Scientist: The surface this minibinder covers on the epoxide hydrolase EphG, from Mycobacteriales, is largely hydrophobic, formed by helices with neighboring strands and loops.

The target sequence is: MTELTQTSTDNIRTVEGFLSALQDADYEAANAALDDHLVYQNVGLPTIRGRSRAMRLFRQMDGRMGFEVKIHRAAADGAAVLTERTDALILGPLRIQFWVCGVFEVHDGRITLWRDYFDFYDMTKALLRGVAGAVIPALKARM

The 64-residue starting binder is: SPEMMKLLKELLTIFLETASDKDRSDTLNFLIMFKGANPELYEFAKRMKKKYGVPPSFFDEDDN

Co-folded model of the target and the binder:
Amino acid sequence: MTELTQTSTDNIRTVEGFLSALQDADYEAANAALDDHLVYQNVGLPTIRGRSRAMRLFRQMDGRMGFEVKIHRAAADGAAVLTERTDALILGPLRIQFWVCGVFEVHDGRITLWRDYFDFYDMTKALLRGVAGAVIPALKARM
Amino acid sequence: SPEMMKLLKELLTIFLETASDKDRSDTLNFLIMFKGANPELYEFAKRMKKKYGVPPSFFDEDDN
Repeated sequence: MTELTQTSTDNIRTVEGFLSALQDADYEAANAALDDHLVYQNVGLPTIRGRSRAMRLFRQMDGRMGFEVKIHRAAADGAAVLTERTDALILGPLRIQFWVCGVFEVHDGRITLWRDYFDFYDMTKALLRGVAGAVIPALKARM
Repeated sequence: SPEMMKLLKELLTIFLETASDKDRSDTLNFLIMFKGANPELYEFAKRMKKKYGVPPSFFDEDDN
């Protein structure tokens, strides 16, 4: 019981540390948290396989698209870490903020799976809200 | 919905007209990523990249 609780807590901390590293553009720390054979999935988009390929994507975003994350809830079930988050993608004056549920798997302190579920219709609304807020101030604060 | 997409394209057009070259490039290169998820938005982004002379990025994969 205590051992399982501590492993689950460590896995949650690994995931939180990884997401924080991406938010801070600390790619050395982000890379260190990932397994060589990482599977990175955004459901509905092509799967990215391999730590090197995923990190190349993240590094290409540096200076172009900011990433912010707020974790509302996290729970572990063995190697799996489930997260409920609000993520934001920042493109200059555009802020694209949306709900995400994600599943991570952690093995030996390294992330082997990162799968995000988000709704494309909701993402389109988030984009609309972001653009509206950038060009029409009266549309800010829409719920 | 067709109304939401029309509004989104209209607002994007306004945003892009006054955006810096960097903001145009970053925004349009982001929208290219919607190819499989929102083909209408993807085609809009391609047309705008041509209009503003935005060079291909890694997400502009002709391979797809």

How do they fit together?

Colleague: Every structure here is computed, and every verdict on binding comes from a prediction of the interface rather than a measurement. The binder's helix 1 lays Met4, Leu7, Leu8, Leu11, Leu12 and Phe15 along the target's helical stretch from Tyr121 to Ala134. On helix 2, the binder's Phe30 sits among the target's Met65, Leu89, Leu91 and Ile96. From helix 4, the binder's Phe58 and Phe59 cover the target's Leu57, Gln60 and Met61.

Scientist: What happens in the first round, with D23A in helix 2?

Colleague: It scores below the starting design, which remains the parent sequence. Asp23 grazes the target's Gly92 and Pro93, while alanine grazes only Pro93. Such faint contacts explain little, though losing the carboxylate may matter.

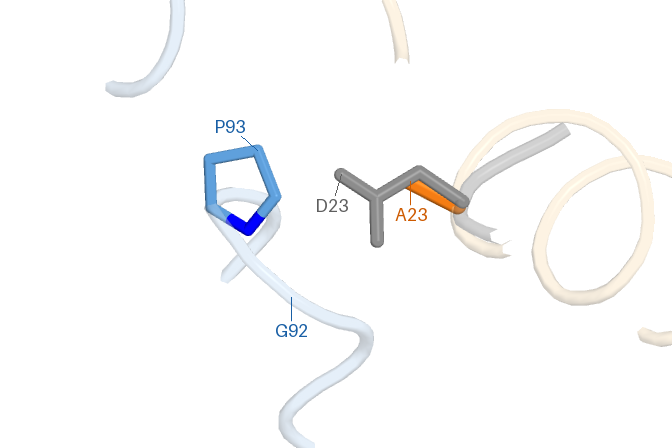
D23A beside the target's Gly92 and Pro93, with the old side chain gray, the new one orange and target residues blue. Throughout, dashed lines are the polar contacts of just the one model drawn; the text follows the consensus of the predictions, so the two can differ.

Scientist: And M5L, in helix 1?

Colleague: The calculation disfavors it. Met5 brushes the target's Thr124, and leucine finds no lasting contact. The flexible methionine may reach where a branched chain cannot, but the evidence is thin.

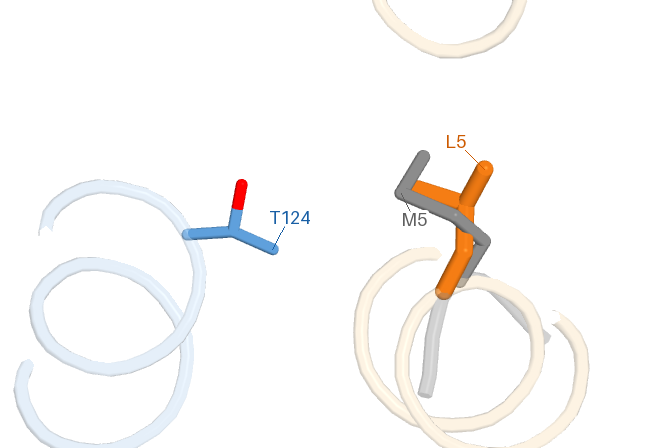
M5L near the target's Thr124.

Scientist: How does F15I fare, further along that helix?

Colleague: It scores far below the parent sequence. Phe15 rests against the target's Pro93 and Ala134, spanning a loop and a helix. With isoleucine, the binder cannot be placed reliably, so there are no new contacts to read. Possibly the broad ring is needed to bridge that gap.

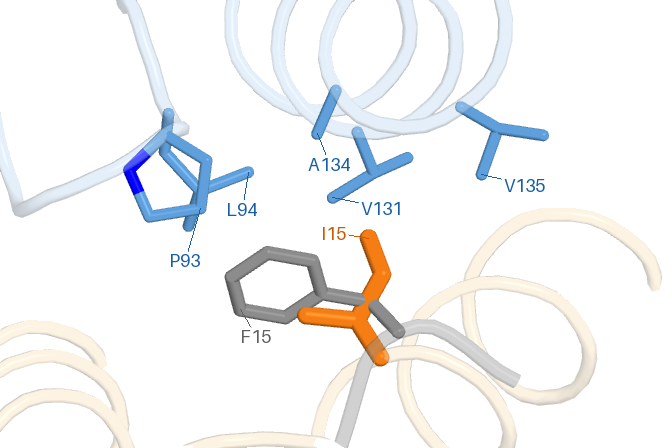
F15I with the target's Pro93, Leu94, Val131, Ala134 and Val135.

Scientist: What about L12I, also in helix 1?

Colleague: It is strongly disfavored. Leu12 lies against the target's Val131, whereas the mutant yields no trustworthy arrangement of the complex. Isoleucine is the same size but branches closer to the backbone, so I infer that shape or reach matters here.

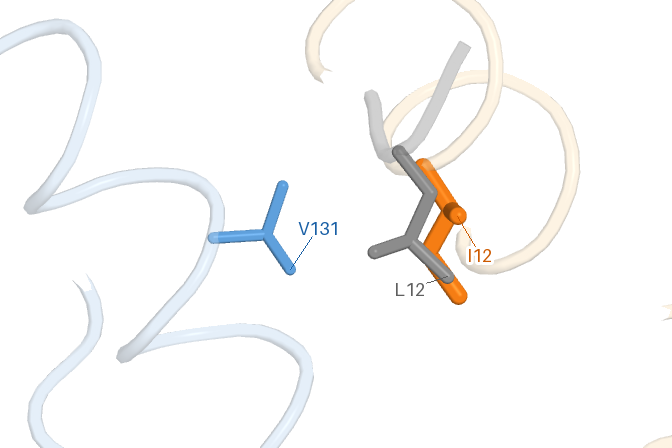
L12I beside the target's Val131.

Scientist: What does L31W do in helix 2?

Colleague: It falls far below the parent sequence. Leu31 meets the target's Leu127, and with tryptophan the binder's position becomes uncertain. The bulky indole may not fit the space that leucine occupies.

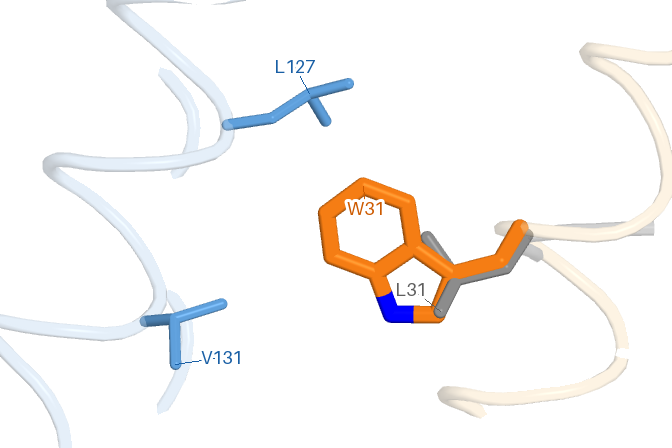
L31W with the target's Leu127 and Val131.

Scientist: Back in helix 1, how does L11V compare?

Colleague: It is disfavored. Leu11 contacts the target's Val131 and Ala132, but valine keeps only Val131. The binder's Phe34 gains contact with the target's Phe120, which apparently does not make up for the shorter chain.

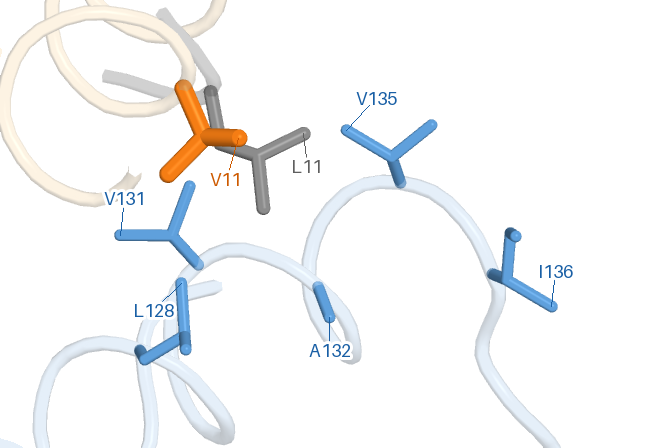
L11V among the target's Leu128, Val131, Ala132, Val135 and Ile136.

Scientist: And the mutation D26Y, in helix 2?

Colleague: It scores below the parent sequence. Tyrosine lies against the target's Arg64, as aspartate does, and the binder's Phe34 picks up the target's Phe120. However, the binder's Lys22 loses its hydrogen bond to the target's Gly63 backbone, and the binder's Phe59 leaves the target's Met61. The larger ring may shift how the binder sits.

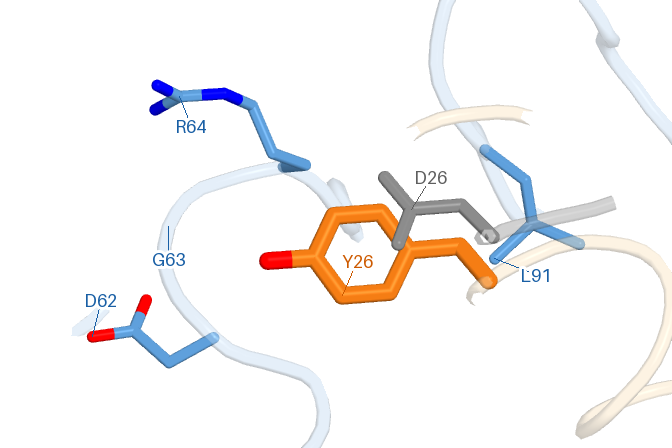
D26Y with the target's Asp62, Gly63, Arg64 and Leu91.

Scientist: What comes of A37M, at the end of helix 2?

Colleague: The calculation strongly favors it, and it becomes the parent sequence. Alanine reaches only the target's Phe120, while methionine also reaches the target's Leu45 and Phe118. Its long, flexible, nonpolar chain suits aromatic and aliphatic neighbors, and probably fills space that a methyl group leaves empty.

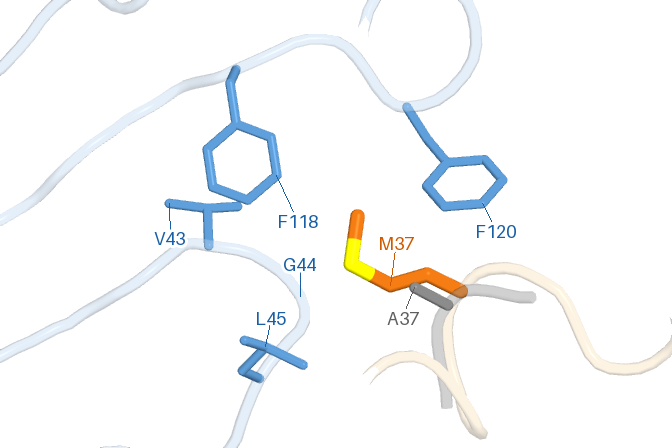
A37M with the target's Val43, Gly44, Leu45, Phe118 and Phe120.

Scientist: With Met37 carried forward, what does L12A do?

Colleague: It scores far below the new parent sequence. Leucine's contact with the target's Val131 dwindles to a graze, and the binder's Leu31 and Leu41 both lose the target's Leu127. Taken with L12I, this suggests that the position needs both leucine's bulk and its shape.

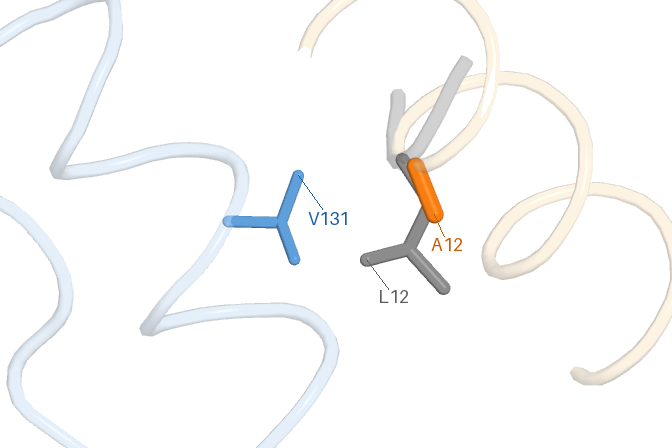
L12A beside the target's Val131.

Scientist: How about L8F, in helix 1?

Colleague: It is heavily disfavored. Leu8 sits against the target's Leu127 and Leu128, and phenylalanine keeps these while adding Val131. Yet the binder's Leu11 loses that same Val131, and its Leu31 and Leu41 lose the target's Leu127. The ring seems to make room for itself at its neighbors' expense.

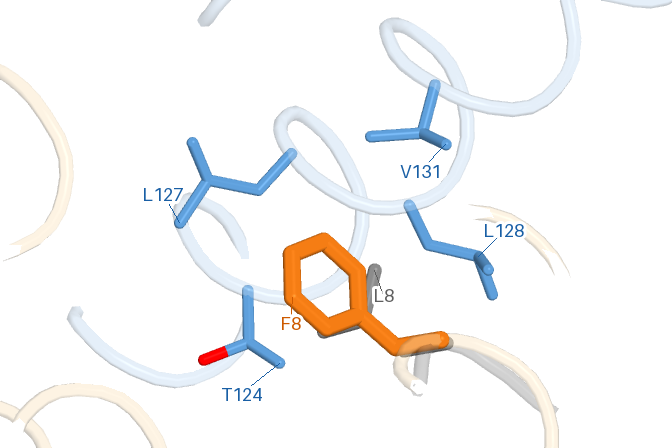
L8F with the target's Thr124, Leu127, Leu128 and Val131.

Scientist: What happens when D26Y is made alongside Met37?

Colleague: It lands far below the parent sequence. Tyrosine again keeps contact with the target's Arg64, and the binder's Lys22 again loses its bond to the target's Gly63. The binder's Phe30 and Leu41 also part from the target's Met65 and Leu127, respectively. A short acidic chain appears to suit this spot beside arginine better than a large neutral ring.

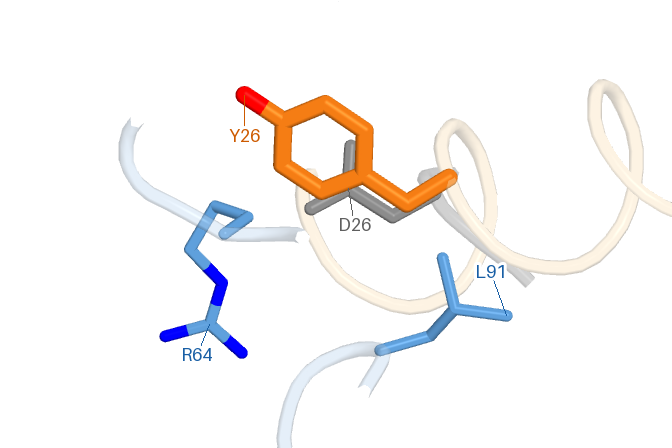
D26Y near the target's Arg64 and Leu91.

Scientist: And the round with L8V?

Colleague: It is disfavored. Valine retains leucine's contacts with the target's Leu127 and Leu128, but the binder's Asp23, which in this parent sequence rests on the target's Pro93, loses that contact. Valine's shorter reach and lower helix propensity could both contribute.

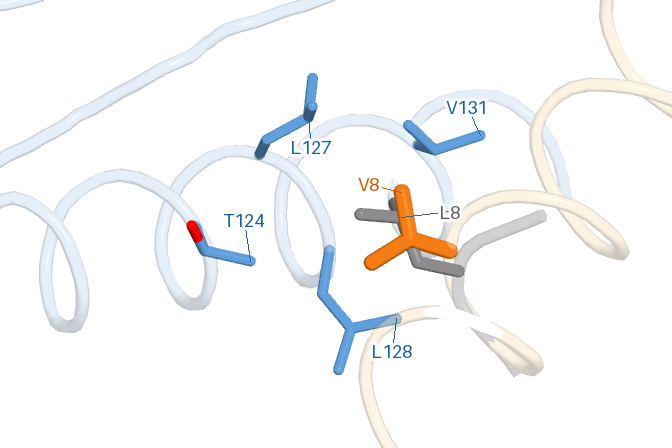
L8V with the target's Thr124, Leu127, Leu128 and Val131.

Scientist: Where does D23N come out?

Colleague: Below the parent sequence. Aspartate sits against the target's Pro93, whereas asparagine only skims Gly92 and Pro93. The side chains are similar in size, so the lost charge or the looser fit may be responsible.

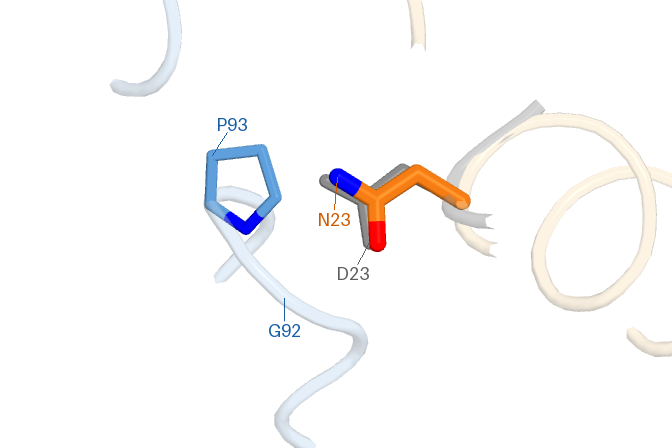
D23N beside the target's Gly92 and Pro93.

Scientist: And D23Q, at the same position?

Colleague: The calculation strongly disfavors it. Glutamine preserves the contact with the target's Pro93, and the binder's Met33 gains the target's Met61, so the contacts do not explain the drop. Alanine, asparagine and glutamine all remove a negative charge, which hints that it matters, although no salt bridge to the target is seen here.

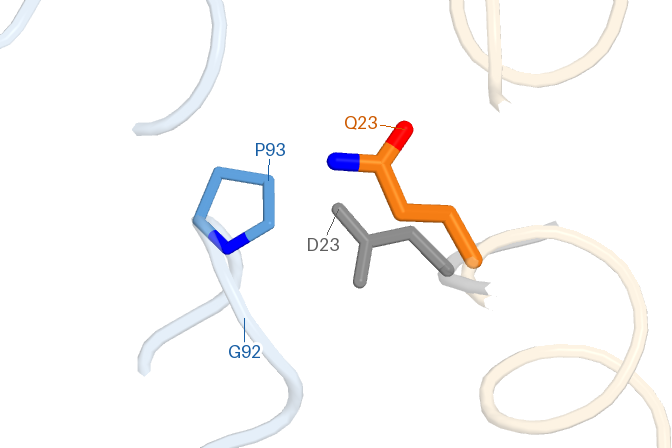
D23Q beside the target's Gly92 and Pro93.

Scientist: What is the result for L8R?

Colleague: It scores far below the parent sequence. Arginine keeps the target's Leu128 but loses Leu127, and the binder's Met4 comes away from the target's Tyr121, Thr124 and Lys125. A charge is probably costly on this nonpolar patch. Across the replacements tried, leucine seems to offer the best balance of size and hydrophobicity.

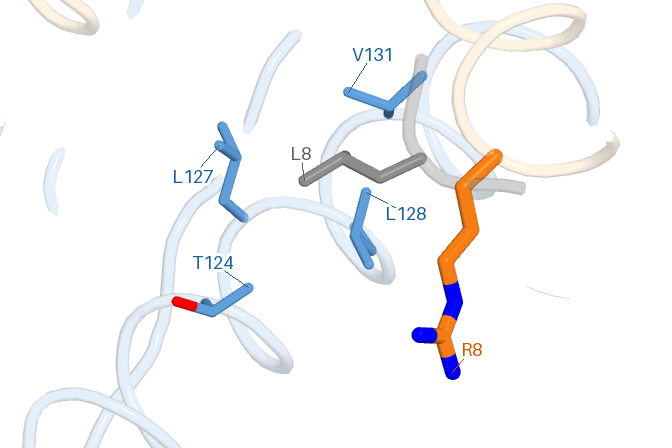
L8R with the target's Thr124, Leu127, Leu128 and Val131.

Scientist: How does N29D fare, in helix 2?

Colleague: It scores above the parent sequence and is carried forward with Met37. Asn29 has no consistent target contact, but aspartate lies against the target's Arg64 and forms a salt bridge with it. The binder's Asp26 now forms a salt bridge to that arginine too, while its Asp23 loses its packing against the target's Pro93. The pairing of opposite charges likely outweighs that loss.

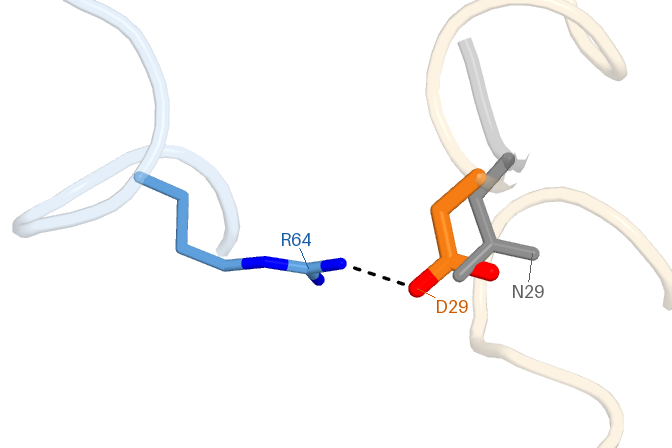
N29D beside the target's Arg64.

Scientist: On that background, what does D26E do?

Colleague: It is strongly disfavored. Aspartate's close contact and salt bridge with the target's Arg64 give way to glancing contacts with Gly63, Arg64 and Leu91. The binder's Lys22 also loses its hydrogen bond to the target's Gly63, as it does with tyrosine. Since glutamate keeps the charge, its extra methylene probably spoils the geometry.

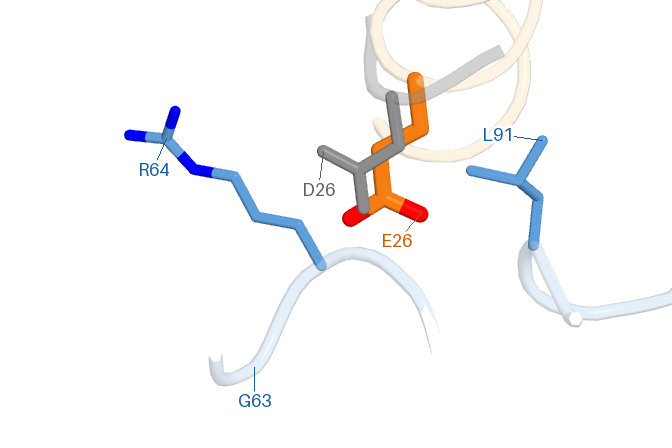
D26E with the target's Gly63, Arg64 and Leu91.

Scientist: What about N38S, in the loop after helix 2?

Colleague: It scores below the parent sequence. Asn38 hydrogen-bonds to the target's Thr124, whereas serine instead touches the target's Phe120. The binder's Ser25 gains hydrogen bonding to the target's Arg64, but the binder's Leu31 and Leu41 lose the target's Leu127. Serine may be too short to keep asparagine's bond, and the gains apparently do not compensate.

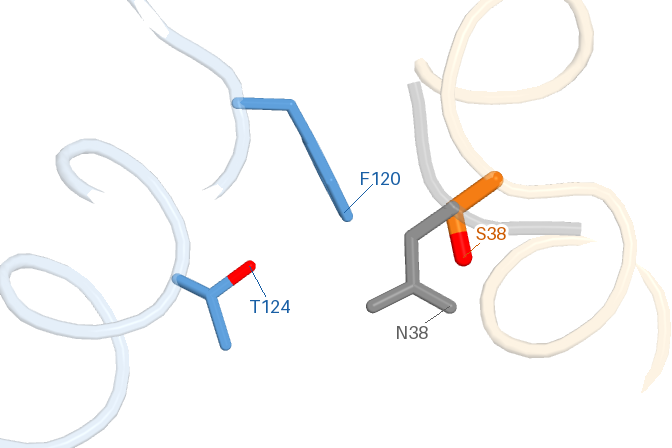
N38S near the target's Phe120 and Thr124.

Scientist: And F58M, in helix 4?

Colleague: It scores about level with the parent sequence, so Phe58 stays. Phenylalanine contacts the target's Leu57 and Gln60, and methionine keeps only Gln60. That suggests the ring is not essential here.

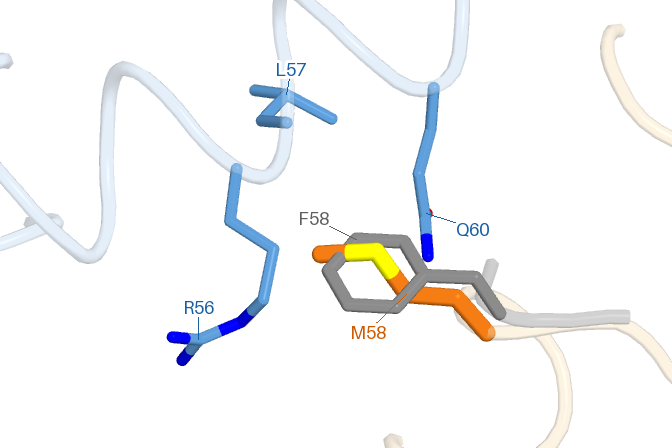
F58M with the target's Arg56, Leu57 and Gln60.

Scientist: Which design is best overall?

Colleague: A37M/N29D, which scores far above the start and has a confidently predicted interface.

Its sequence is: SPEMMKLLKELLTIFLETASDKDRSDTLDFLIMFKGMNPELYEFAKRMKKKYGVPPSFFDEDDN

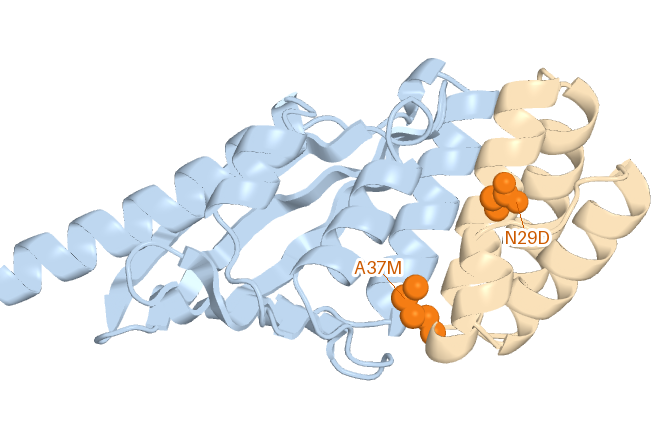
The whole final complex, with the target pale blue, the binder pale orange and the A37M/N29D side chains as orange spheres.

Scientist: So what does this target want from a binder?

Colleague: The predictions favor a closely fitted hydrophobic face. That means leucines at binder positions 8, 11, 12 and 31 against the target's helix around Leu127 and Val131, and phenylalanine at 15 across the target's Pro93 and Ala134. At binder position 37, they favor methionine's long nonpolar chain reaching the target's Leu45, Phe118 and Phe120. The binder's Phe30 and Phe34 also sit in the modelled core, though no mutation tests them.

Among polar binder residues, the predictions favor aspartates at 26 and 29 paired with the target's Arg64, asparagine at 38 bonded to the target's Thr124, and aspartate at 23 for less clear reasons. Binder position 58 tolerates methionine. The changes to avoid, by these calculations, are shrinking, enlarging or rebranching the core leucines, putting arginine at 8, trading the ring at 15 for isoleucine, neutralizing 23, and lengthening 26, even with its charge preserved.